Client: How can a nanobody cover a site where exposed phenylalanines lie among charged lysines? The target is the CHC2 zinc finger domain-containing protein of Helicobacter pylori.

Target: MIINFEGLKNIVSVVDVVEKYLDLHKCGANLKACCPFHDERSASFFISQEKNLFKCFGCGVSGDAFKFLQEFKKISFTEAIQEIASMYNYPLEYDNNEEKQEKKG

Starting nanobody: QVQLQESGGGLVQAGGSLRLSCTASGRIYSDTLMGWFRQAPGKDREFVAAIWWSDGGSDNAGSVKGRFTISRDNAKNTVYLQMNSLKPEDTAVYYCAAEDFSVYEGGKIEGYWGQGTQVTVSS

Consultant: It has to bury nonpolar surface without stranding charges away from water or a partner. All structures and binding effects here are computed and would need confirming by experiment. Numbering is sequential along each chain. Edited positions are the binder's, and the residues they touch are the target's. Each mutant is compared with the template, the best design so far.

Client: What about W to N at position 52, F to G at 101 and I to L at 109? W52 in CDR2 touches target C27, N30, I47 and S48. In CDR3, F101 touches S48, K51 and L53 through K55, while I109 meets L53, K55 and S62.

Consultant: A large predicted loss, with no reliable placement on the target. Removing two broad aromatic surfaces is a plausible cause, though no edit is isolated.

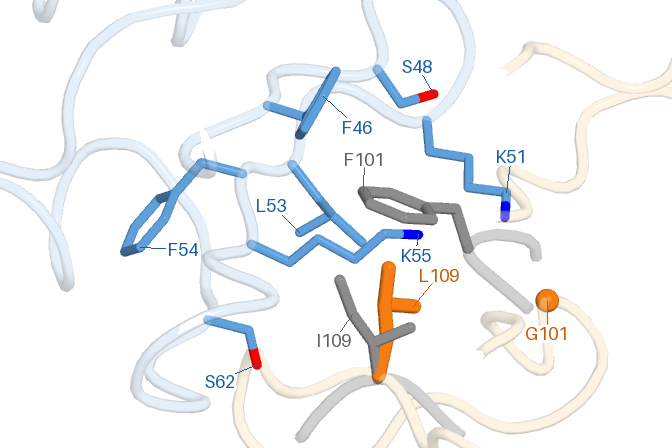
I to L at 109 and F to G at 101 near target L53 and K55, with old side chains gray, new ones orange and target residues blue. Throughout, dashed lines are the polar contacts of just the one model drawn; the text follows the consensus of the predictions, so the two can differ.

Client: L to F at position 33 in CDR1, with E to Q at 99 in CDR3? L33 rests on target F46 and F57; E99 forms a salt bridge with K55.

Consultant: This mutant scores below the template. F33 keeps both partners, while Q99 hydrogen-bonds to K55. The missing charge or added bulk could be responsible.

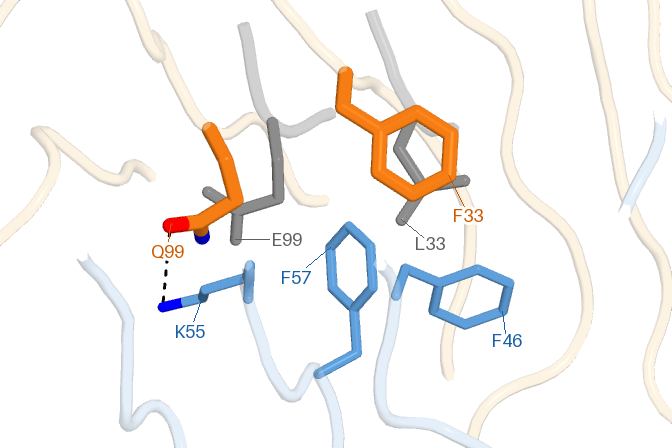
E to Q at 99 and L to F at 33, with target F46, K55 and F57.

Client: D to Q at position 31, with W to I at 52? D31 in CDR1 touches target K51, near the similarly charged E50.

Consultant: That is predicted to be very damaging, and no dependable complex emerges. Losing the tryptophan is again a suspect.

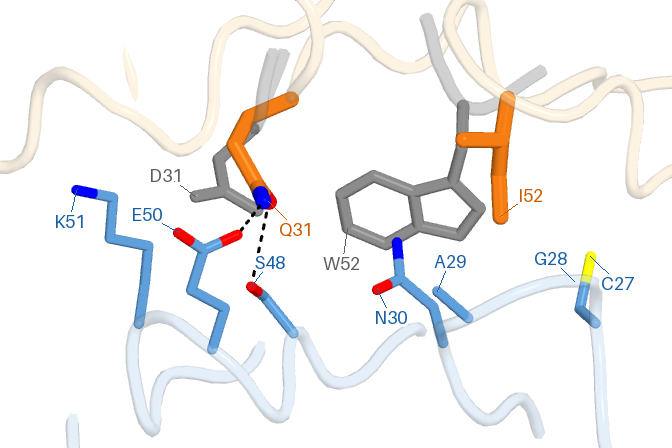
W to I at 52 and D to Q at 31, with target C27, N30, E50 and K51.

Client: G to L at position 57? This CDR2 glycine grazes target C27 and G28.

Consultant: A much poorer predicted binder. Leucine reaches G28, but binder W52 loses contacts and binder D55 loses its hydrogen bond to the target A29 backbone. The side chain may displace the loop.

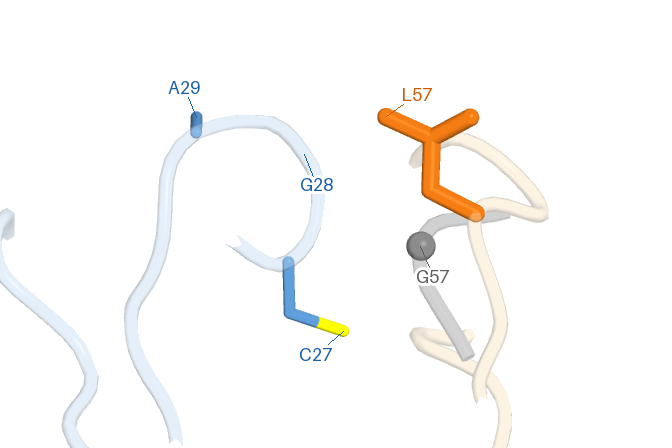
G to L at 57, beside target C27, G28 and A29.

Client: F to V at position 101, S to D at 102 and K to W at 108? Beyond the ring's broad contacts, S102 only brushes target K51, and K108 brushes S62.

Consultant: A predicted loss. Valine scarcely reaches K51, and neither other newcomer finds a steady partner. Valine is probably too small to replace the ring.

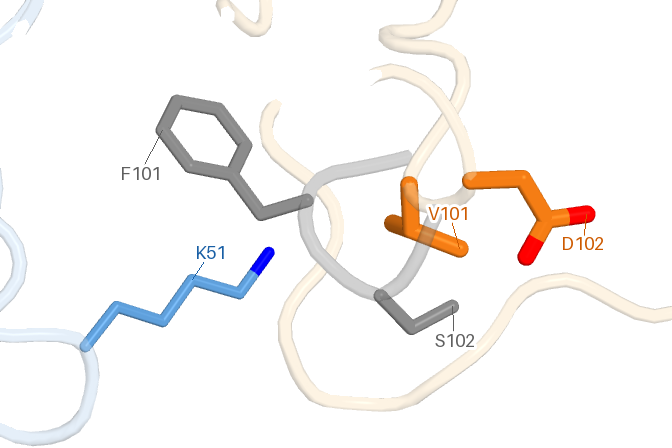
F to V at 101 and S to D at 102 near target K51, with the old binder overlaid on the new pose.

Client: D to N at position 31, L to P at 33 and F to Y at 101? The originals touch target K51, both F46 and F57, and the L53 strand, respectively.

Consultant: It scores far below the template, without a trustworthy binding orientation. Proline might distort CDR1, but the edits cannot be separated here.

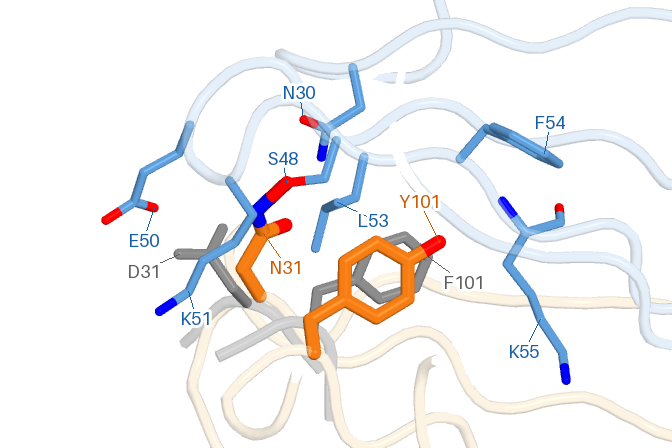
F to Y at 101 and D to N at 31, with target E50, K51 and L53.

Client: D to N at position 55 in CDR2? The aspartate lies against target G28 and bonds to the A29 backbone.

Consultant: That is predicted to be damaging. Asparagine only skims G28 through N30, and the hydrogen bond disappears, perhaps because an amide is a weaker acceptor than a carboxylate.

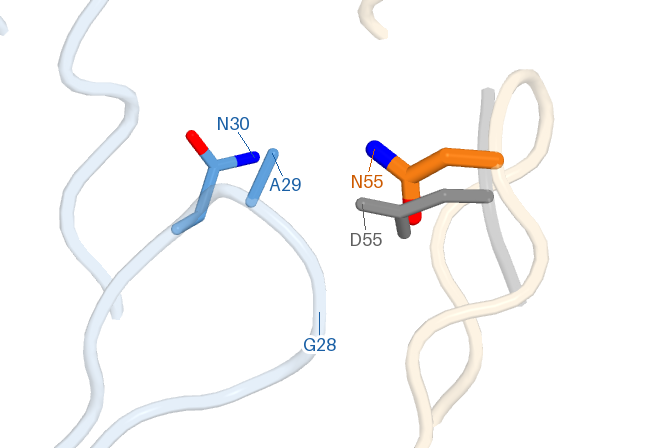
D to N at 55, beside target G28, A29 and N30.

Client: F to Y at position 101, against the target L53 strand, with K to N at 108, at the edge of target S62?

Consultant: A predicted gain, and this becomes the template. Y101 keeps the ring's partners and N108 stays peripheral. Binder F37 picks up target G58 and binder W52 picks up F46, although binder I109 loses its backbone bond to S62. The fit may be closer overall, but neither edit earns sole credit.

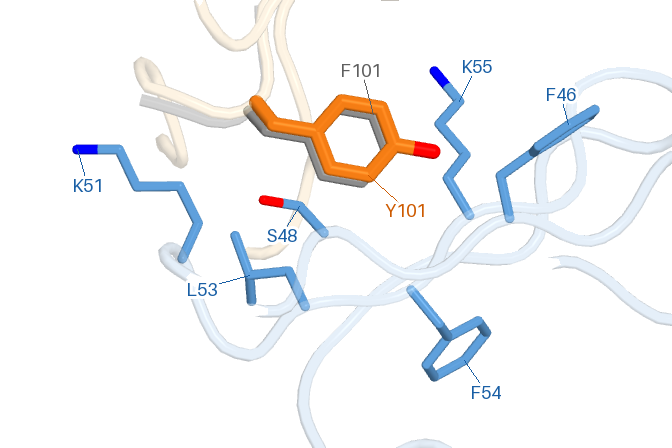
F to Y at 101, among target F46, S48, L53 and K55.

Client: G to N at position 57, where glycine lightly meets target C27 and G28?

Consultant: A large predicted loss, even though asparagine settles against both. Binder D55 loses contact with G28. Since leucine also fares badly, the loop may need glycine's small size or backbone freedom.

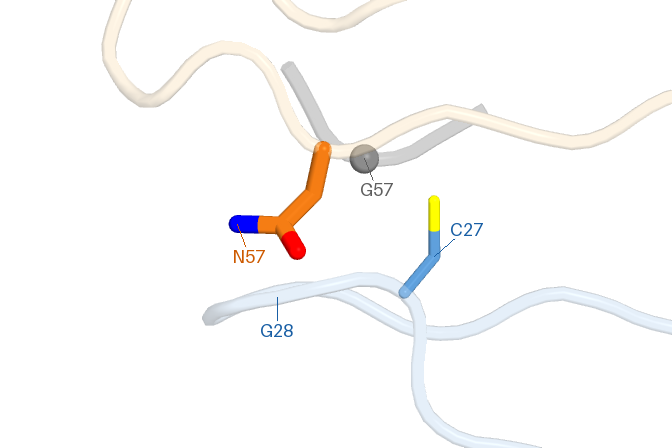
G to N at 57, beside target C27 and G28.

Client: D to L at position 55, the partner of target A29, with Y to F at 101 on the L53 strand?

Consultant: This scores far below the template. Leucine cannot make the aspartate's hydrogen bond, and F101 loses target K51. The earlier asparagine result suggests position 55 contributes.

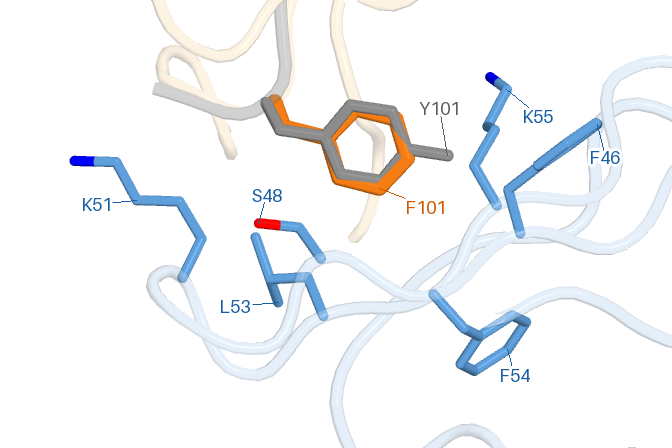
Y to F at 101, among target S48, K51, L53 and K55.

Client: D to G at position 31 and S to P at 102? In this template D31 forms a salt bridge with target K51, which S102 brushes.

Consultant: A much poorer predicted binder, with no convincing docked arrangement. Both edits alter backbone flexibility, so the loops may change shape.

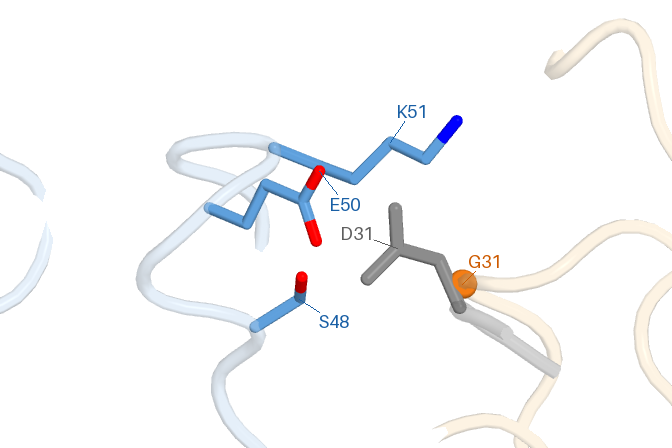
D to G at 31, near target S48, E50 and K51.

Client: E to D at position 99? The glutamate touches target F57 and pairs with K55.

Consultant: That is predicted to be advantageous and is carried forward. The salt bridge remains, binder Y101 gains a hydrogen bond to the K55 backbone, and binder I109 regains its bond to S62. The shorter acid probably lets CDR3 sit closer.

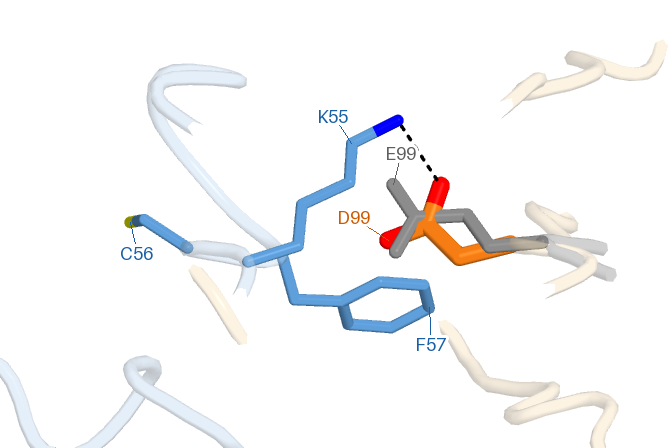
E to D at 99, beside target K55, C56 and F57.

Client: D to T at position 31, next to target E50 and K51?

Consultant: It is predicted to be tolerated, scoring about level, so the template stays. Threonine still touches K51. Removing the repulsion from E50 apparently brings little net benefit by itself.

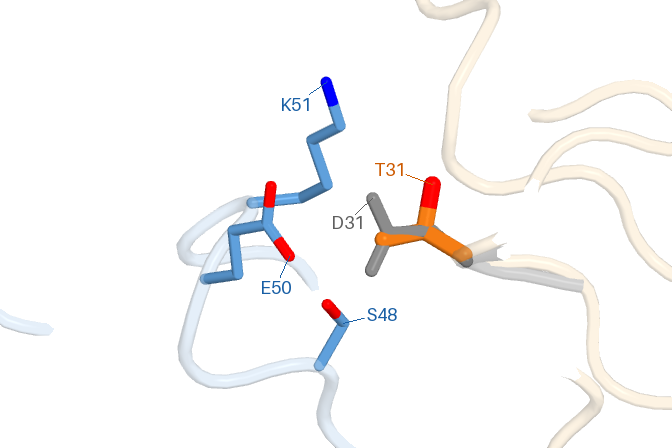
D to T at 31, near target S48, E50 and K51.

Client: W to T at position 52, Y to M at 101 and Y to L at 104? The first two flank target S48; Y104 in CDR3 covers L53 and G63.

Consultant: A large predicted loss, leaving the binder's placement uncertain. Stripping three aromatic side chains likely removes too much contact surface.

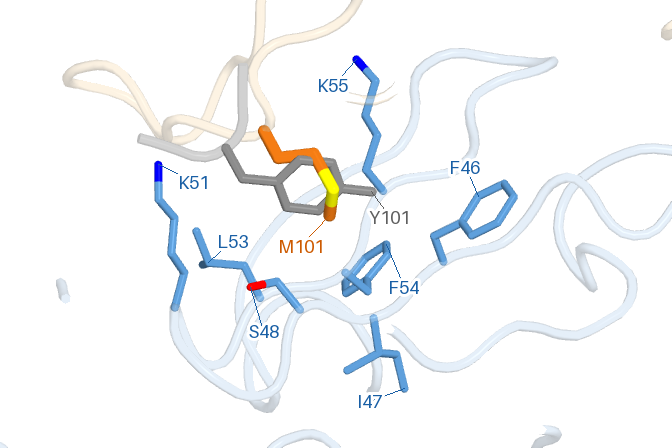
Y to M at 101, among target F46, S48, L53 and K55.

Client: D to S at position 31, with S to A at 58 and D to T at 59 in CDR2? D31 sits near target E50, S58 grazes C27 and K32, and D59 forms a salt bridge with K32.

Consultant: This scores above the template and replaces it. S31 hydrogen-bonds to E50, while A58 stays marginal. T59 trades the salt bridge for a hydrogen bond to K32 and adds contact with C27 and F46. Either set of new interactions could explain the gain.

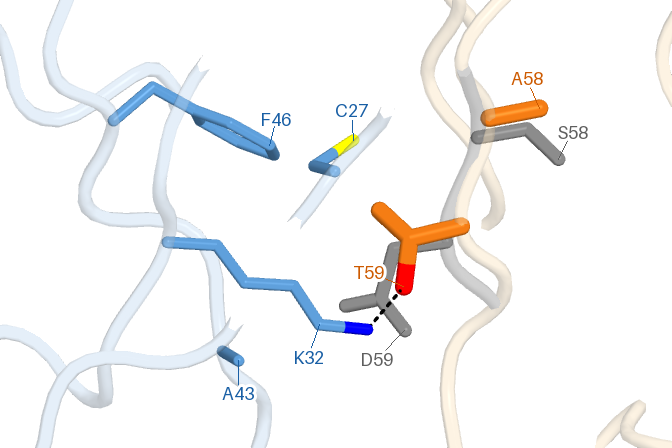
D to T at 59 and S to A at 58, with target C27, K32 and F46.

Client: L to F at position 33, D to I at 99 and Y to T at 104? The originals meet target F46 and F57, K55 and F57, and L53 and G63, respectively.

Consultant: That is predicted to be very damaging. F33 hardly reaches F46, I99 lies against K55 without balancing its charge, and T104 has no stable contact. All three may contribute.

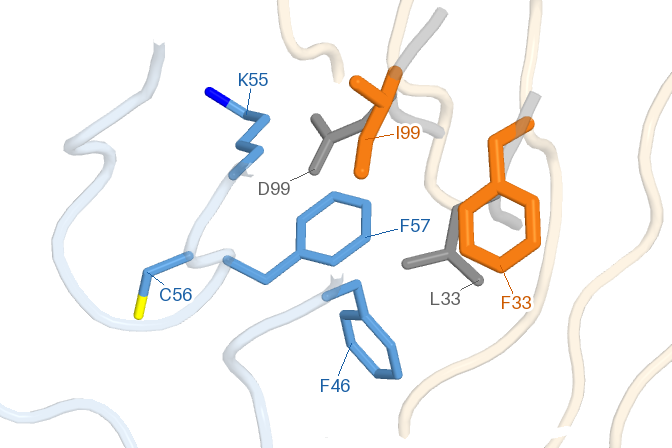
D to I at 99 and L to F at 33, with target F46, K55 and F57.

Client: L to Y at position 33 alone, where leucine rests on target F46 and F57?

Consultant: A large predicted loss. Tyrosine touches both rings, but binder A50 and W52 lose F46, and binder T59 loses C27. The larger side chain seems to push its neighbors off the target.

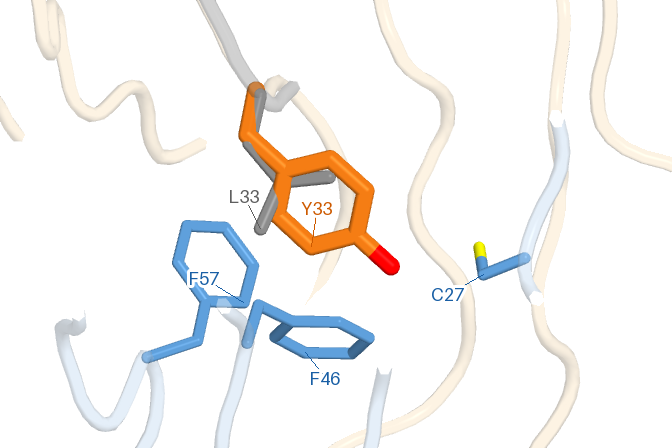
L to Y at 33, with target C27, F46 and F57.

Client: Y to F at position 101, Y to L at 104 and I to L at 109? Y101 now bonds to the target backbone at F46 and K55, Y104 covers L53 and G63, and I109 makes backbone bonds with K55 and S62.

Consultant: A poorer predicted binder. F101 and L109 keep their packing but lose those hydrogen bonds, and L104 has no lasting contact. Nonpolar contact alone appears insufficient here.

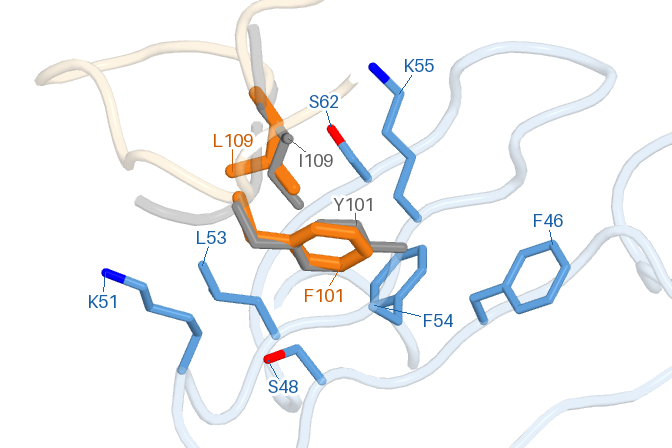
Y to F at 101 and I to L at 109, with target F46, K55 and S62.

Client: Which design comes out best overall?

Consultant: The one carrying S31, A58, T59, D99, Y101 and N108. It is a far better predicted binder than the start, with a confidently modelled interface.

Final design: QVQLQESGGGLVQAGGSLRLSCTASGRIYSSTLMGWFRQAPGKDREFVAAIWWSDGGATNAGSVKGRFTISRDNAKNTVYLQMNSLKPEDTAVYYCAADDYSVYEGGNIEGYWGQGTQVTVSS

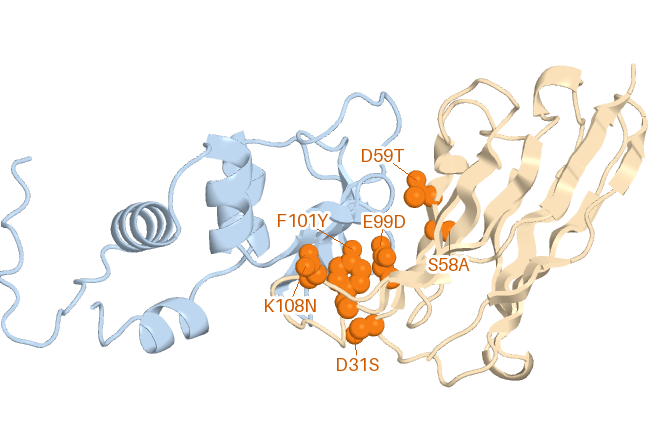
The whole final complex, with the target pale blue, the binder pale orange and side chains that differ from the start as orange spheres.

Client: So what does this target want from a binder?

Consultant: The predictions favor a snug nonpolar cover over target F46 and F57, built from binder L33, A50 and framework F37 and F47. Aromatic side chains at binder 52, 101 and 104 extend it, with tyrosine at 101 adding hydrogen bonds, though the evidence for these comes from combined edits. Binder I109 adds packing and backbone bonds.

Around that core, they favor short polar side chains with specific partners: binder D99 for target K55, D55 for the A29 backbone, and probably T59 for K32 and S31 for E50. They disfavor a bulky ring at binder 33, replacing glycine at 57, neutralizing 55 or 99, and shrinking the aromatics. Mutants that bring proline or extra glycine into the loops also score poorly.